Interviewer: The target is a winged helix DNA-binding domain-containing protein from Streptosporangiaceae.

Target sequence: MSGSVAHPRMGIDAVIHPPIRFSVIAILSRHRNFEFGKMCDAVGISAAVLSKHMTSLEAAGYIQVQKGYVGRRPRTWLSITAPGADAFERHTAALLAISRGPS

Starting nanobody, numbered sequentially along the chain: QVQLQESGGGLVQAGGSLRLSCTTSGRTSILQVISWFRQAPGEEREFVGAINWFGPSTYYADSVKGRFTISRDNAKNTFYLQMNSLKTEDTAVYYCAASQGFSLTADERKYDYWGQGTQVTVSS

Co-folded model of the target and the binder:
């Protein structure tokens, strides 16, 4: 095989790789619009911790934050962006390639 | 661009169950919420419930809470209204509607797209 092919770890996305951010974006890849409080429950983290990690994901352009209502109660939703979906796919492909080892 | 089509309506005896379907097509990627409304003859259109298109959040009218459940099958681009413990008061034309906004709301003005409706008749 060619020695010029980059190792799969070069496809790892440092923004997505931390376990909490990976968990959040993985959920958003399946559930495009996810309420903030339900994300805290799904990942098992506090609102403060989620907000911190959302800042990183939002700065990378991988998610958007939207305001709305459930009934008359204000709520916040997280959504994955097209760049975020693409980055998640590349990241998971890299992880899979690493896990398979040298071909 | 977006089309919604209800199906599954019919005649059912009080206490019975019925499942309505809302099949979606077209540019559905812009949509965030699907909802169900109903209208009995001579009545104003009434909110039944709503669900996020790709998320877990739901919201139901008090009159149907505990009896009706909204669900989805993403592979078929289809949303369902499972109606249990039906009452004669549930007799109506049922509509599905979709919104580009995130709110799960009873305000029908927030829904951009509507189906043609399907008749549900609950006999005593």

All structures and binding changes here are computed predictions, not measurements.

The first candidate is S103K, in the binder's CDR3. The serine rests against target Y69 and hydrogen-bonds to its backbone. What does lysine do?

Designer: The predicted effect is strongly negative. The nanobody can no longer be placed reliably on the target, perhaps because a long side chain does not fit so close to that strand.

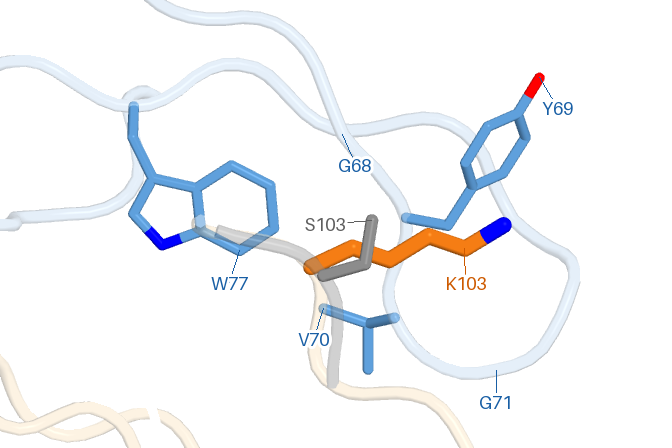
S103K laid onto the earlier pose near target G68, Y69, V70, G71 and W77, with the old side chain gray, the new one orange and target residues blue. Each close-up shows one of several predicted models, with close polar atoms joined by dashes; the text counts only contacts that most of the models share.

Interviewer: And S103Q, an uncharged replacement for that serine beside target Y69?

Designer: Again the prediction is strongly negative, with no dependable binding arrangement. Lysine's charge therefore seems an incomplete explanation, and length may matter.

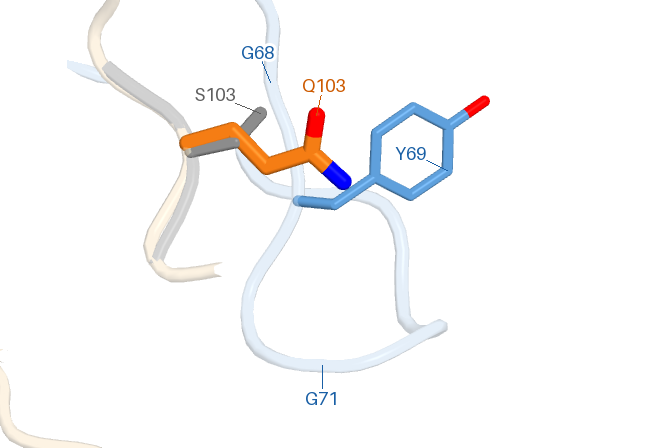
S103Q laid onto the earlier pose, with target G68, Y69 and G71.

Interviewer: In CDR2, binder S57 hydrogen-bonds to target E35. How does S57Q fare?

Designer: Its predicted effect is neutral. Glutamine trades that bond for contact with target V70, which binder L104 stops touching. The gain and losses may cancel.

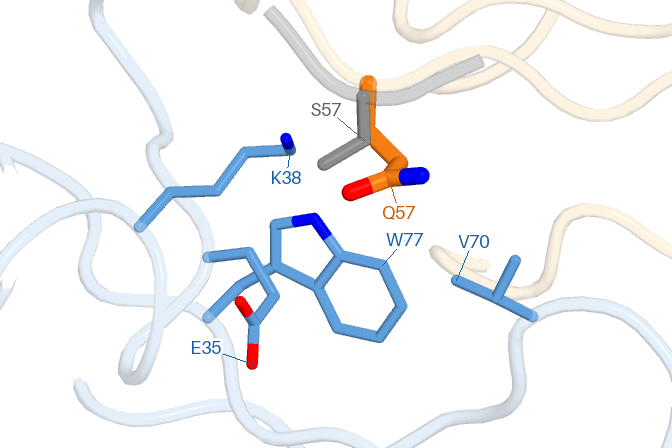
S57Q with target E35, K38, V70 and W77.

Interviewer: L31V shortens a CDR1 residue that has no consistent target contact. Does it matter?

Designer: Predicted binding is essentially unchanged. Valine finds no partner either, and the loss of a backbone hydrogen bond between binder F54 and target R32 appears tolerable.

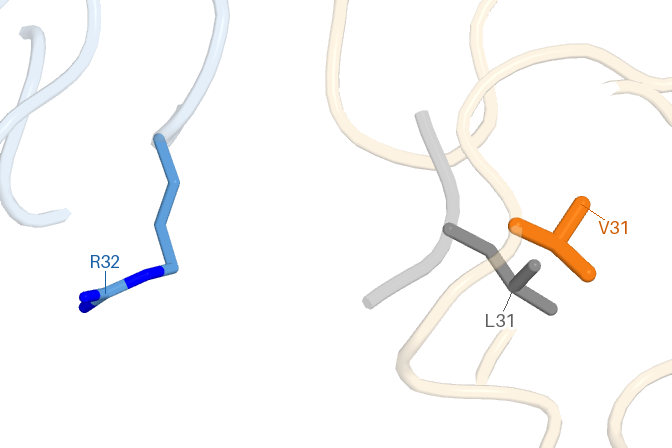
L31V beside target R32.

Interviewer: Binder W53, in CDR2, only grazes target N33. What about W53E?

Designer: That is neutral in the predictions too, so the starting design remains the current lead. Glutamate makes no lasting contact, while binder S57 gains a hydrogen bond to target W77. The large ring at 53 seems dispensable.

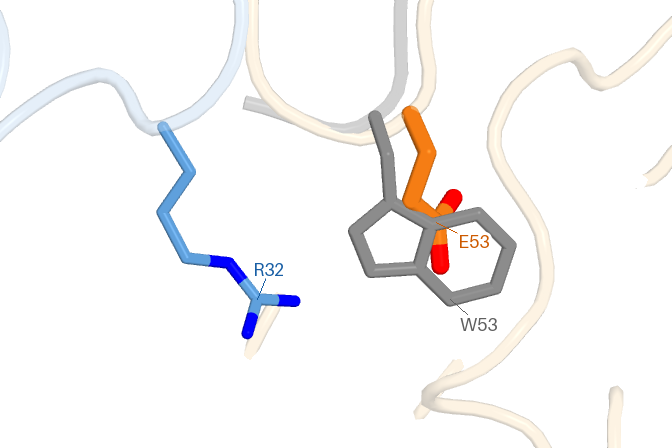
W53E beside target R32.

Interviewer: W53Y replaces the same lightly engaged tryptophan with a smaller aromatic residue. What follows?

Designer: The predicted effect is positive, and this candidate becomes the current lead. Tyrosine has no consistent target contact itself, but neighbouring F54 now lies against target N33. The benefit may be indirect, through how CDR2 settles.

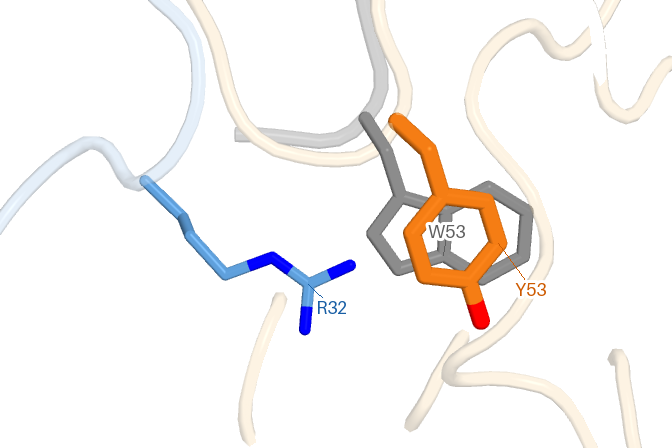
W53Y beside target R32.

Interviewer: In that lead, binder N52 touches target W77 and hydrogen-bonds to it. What happens with N52V?

Designer: It has a negative predicted effect. Valine still touches W77, but its side chain cannot hydrogen-bond, and binder F54 stops packing against target N33. Binder S57 and L104 gain contact with target W77, and binder F102 forms a backbone bond with target Y69. These additions apparently do not make up for the losses.

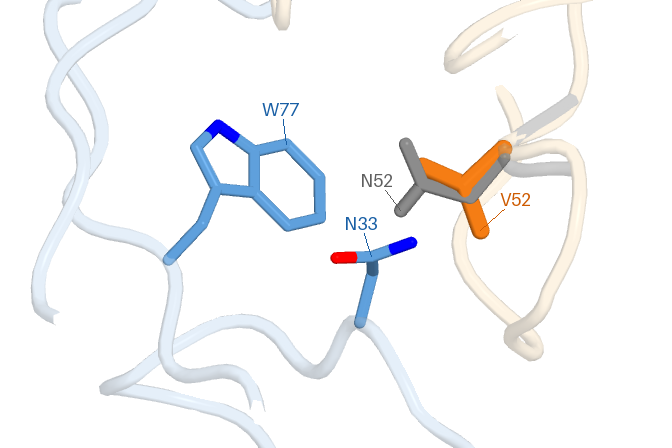
N52V with target N33 and W77.

Interviewer: T58P puts proline at a CDR2 position that just brushes target V70. How does it compare?

Designer: The prediction is negative. Proline holds no target contact, binder N52 loses its packing against target W77, and binder F54 loses its backbone bonds to target R32 and N33. Proline restricts the backbone and lacks an amide hydrogen, so it may distort CDR2.

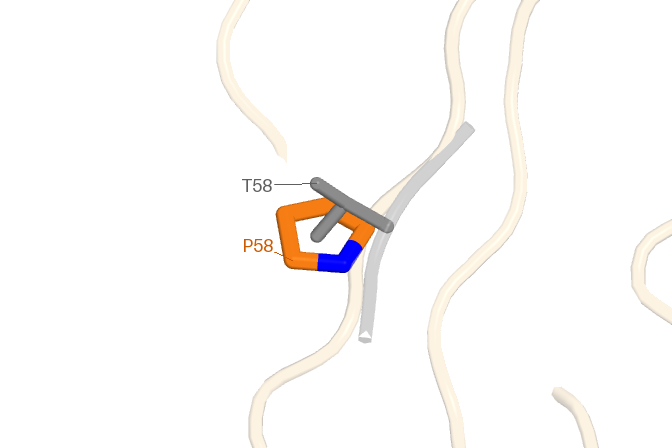
T58P, with no target residue close enough to be drawn.

Interviewer: Binder F54 lies against target loop residues R32 and N33, making backbone hydrogen bonds to both. What does F54I give?

Designer: A negative predicted effect. Isoleucine touches target H31 and R32 and keeps the R32 bond, but lets go of N33. Binder N52 also loses its bond to target W77. Those losses may outweigh gains elsewhere, such as a bond from the binder's L31 backbone to target R32.

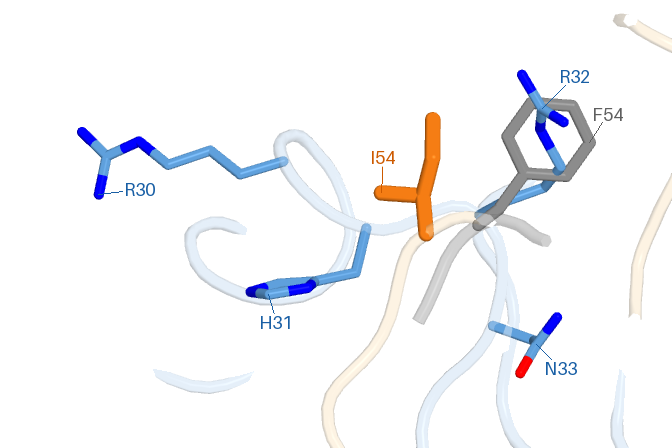
F54I with target R30, H31, R32 and N33.

Interviewer: In CDR1, Q32 hydrogen-bonds to target N33. What if it is shortened, as in Q32S?

Designer: The computed result is about level, and the current lead stays. Serine loses the contact and binder F54 loses its backbone bond to target N33, while binder P56 gains contact with target K38. The glutamine's bond looks nonessential.

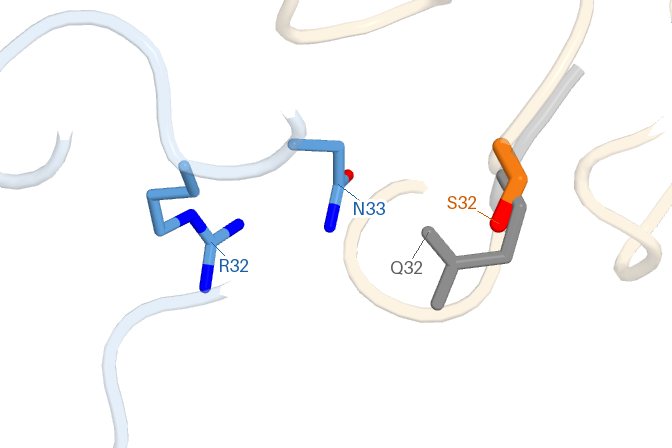
Q32S with target R32 and N33.

Interviewer: Binder Y59, in CDR2, rests on target V70 and G71. How does Y59I do?

Designer: The predicted effect is strongly negative, and no convincing complex emerges. A flat ring may cover this valine and glycine surface in a way that branched isoleucine cannot.

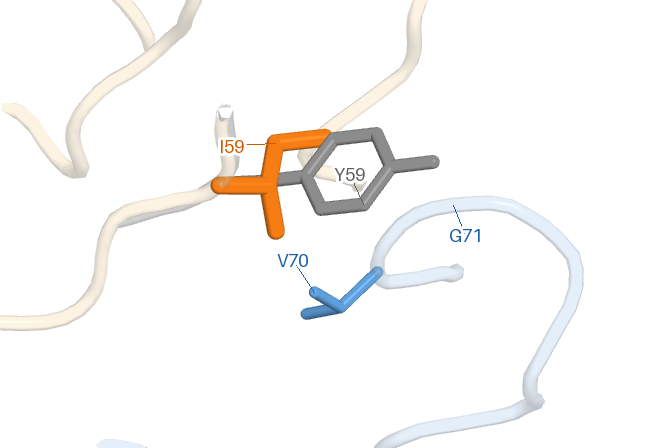
Y59I laid onto the earlier pose, with target V70 and G71.

Interviewer: S103D puts a short acid in place of the serine bonded to the backbone of target Y69. What is the result?

Designer: On the current lead, it is strongly negative in the predictions. The binding arrangement becomes uncertain, leaving no trustworthy contacts to explain why.

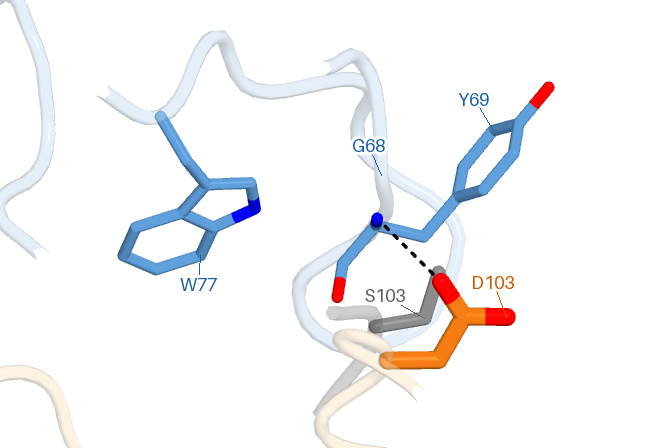
S103D with target G68, Y69 and W77.

Interviewer: What about S57Y, which enlarges the serine bonded to target E35?

Designer: The modelled effect is negative. Tyrosine keeps that bond and presses against target E35, V70 and R75. However, binder N52 loses its bond to target W77, and binder F54 its backbone bonds to target R32 and N33. The added bulk probably shifts the rest of CDR2.

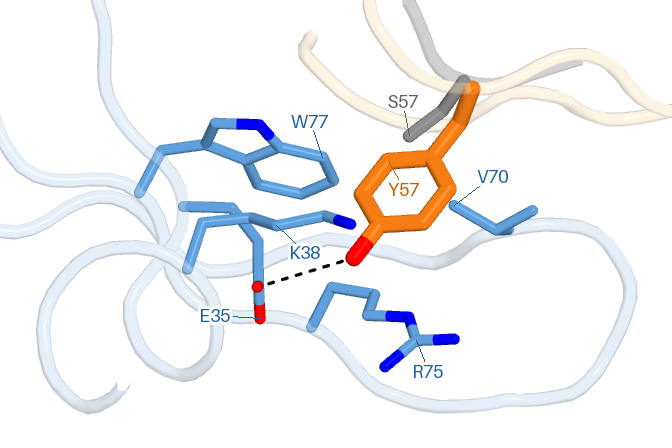
S57Y, with the old binder laid onto the new pose, near target E35, K38, V70, R75 and W77.

Interviewer: F54D swaps the ring lying against target R32 and N33 for a small acid. What happens?

Designer: The predicted effect is positive, making W53Y/F54D the current lead. Aspartate nestles against target H31 and R32, hydrogen-bonding to H31 and to the R32 backbone. That arginine also gains bonds to the backbones of binder T28 and L31, and contact with binder Y53. An acid likely suits this polar, arginine-bearing loop better than phenylalanine or isoleucine does.

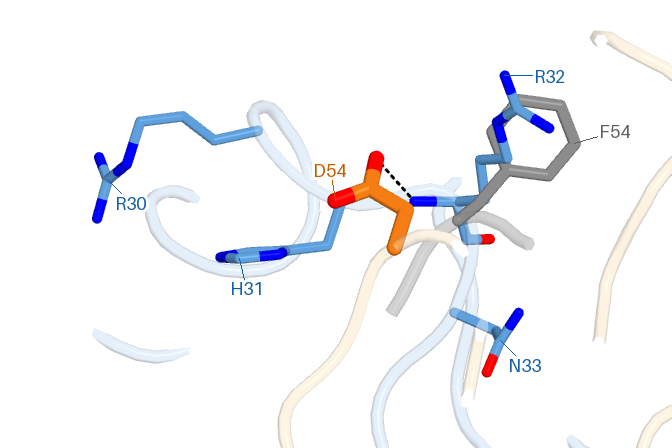
F54D with target R30, H31, R32 and N33.

Interviewer: With binder Y53 now leaning on target R32, what does Y53Q do?

Designer: This substitution comes out negative in the predictions. Glutamine hydrogen-bonds to target R32, and binder D54 gains a backbone bond to target N33, but binder T28 loses its bond to the arginine. The tyrosine ring may help hold that arginine within reach of CDR1.

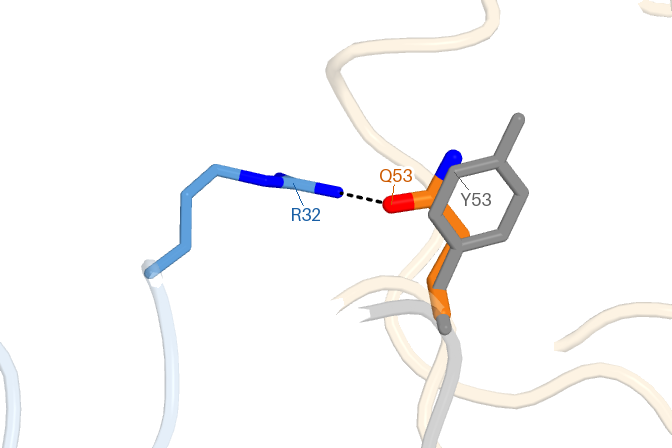
Y53Q beside target R32.

Interviewer: Binder S103 still touches target Y69 and bonds to its backbone. How does S103D fare on W53Y/F54D?

Designer: Here the predicted effect is positive, and the substitution joins the current lead. Aspartate keeps the backbone bond and lies against target G68 as well as Y69. Binder F102 gains contact with target K67, and binder S57 with target W77. Binder N52 switches its hydrogen bond from target W77 to the target's N33 backbone.

Only F54D separates this candidate from the earlier S103D one. Perhaps a better anchored CDR2 allows CDR3 to accommodate the acid.

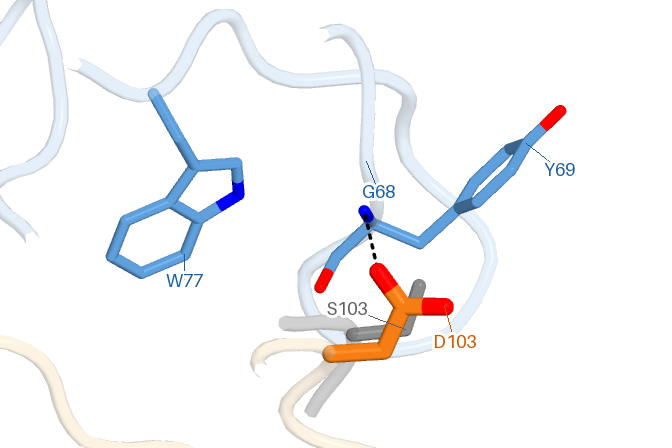
S103D with target G68, Y69 and W77.

Interviewer: And S57Y on this lead, where the serine bonds to target E35 and touches target W77?

Designer: Its predicted effect is strongly negative. Tyrosine keeps both interactions and adds packing against target E35, K38 and V70. But binder D54 loses a salt bridge with target R32, binder N52 its bond to target N33, and binder P56 its contact with target F34. Again, local gains seem to come at the expense of the surrounding loop.

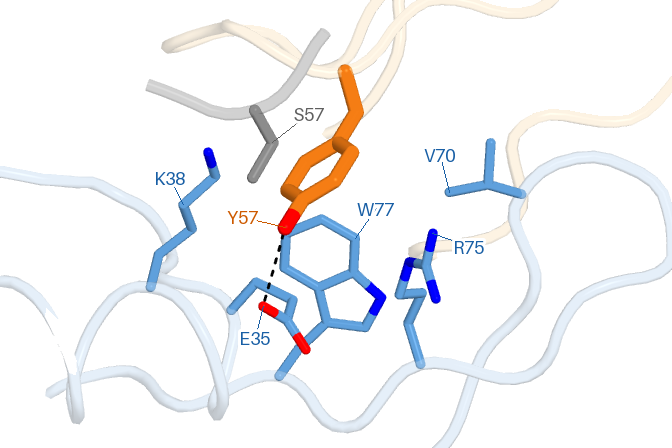
S57Y with target E35, K38, V70, R75 and W77.

Interviewer: Which candidate ranks best overall?

Designer: W53Y/F54D/S103D, whose predicted binding is far better than the starting design's and whose interface is modelled with confidence.

Its sequence: QVQLQESGGGLVQAGGSLRLSCTTSGRTSILQVISWFRQAPGEEREFVGAINYDGPSTYYADSVKGRFTISRDNAKNTFYLQMNSLKTEDTAVYYCAASQGFDLTADERKYDYWGQGTQVTVSS

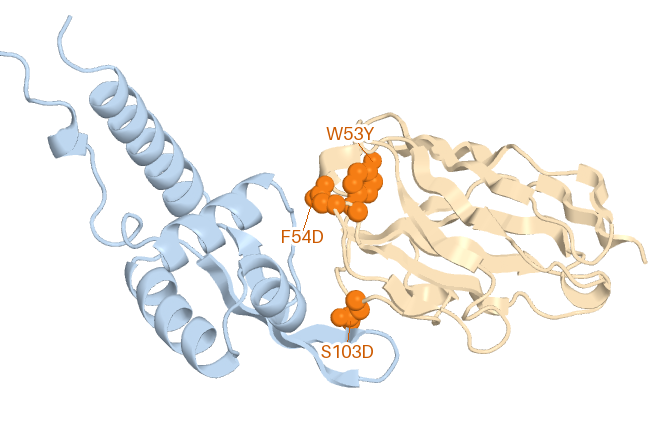
The final complex, with the target pale blue, the binder pale orange and the W53Y/F54D/S103D side chains as orange spheres.

Interviewer: What does this target want from a binder?

Designer: The predictions favor engaging two patches. At the target loop from H31 to N33, they favor aspartate at binder position 54 and tyrosine at 53, which surround target R32 together with the CDR1 backbone. Nearby, they favor keeping the hydrogen-bonding asparagine at binder position 52, while binder P56 rests on target F34 and K38. Serine suffices at binder position 57, opposite target E35, and glutamine is tolerated there in the starting design.

Along the target stretch from Q66 to G71, the binder supplies the aromatic rings of Y59 and F102 and the backbone hydrogen bonds of L104. Binder position 103 appears to need a short polar side chain, with aspartate favored over serine only once D54 is present. The side chains at binder positions 31 and 32 seem less critical.

In the binder, the predictions argue against long side chains at 103, valine at 52, glutamine in place of Y53, isoleucine at 54 or 59, tyrosine at 57 and proline at 58. They favor keeping CDR2 seated as a whole over adding contacts at any one position.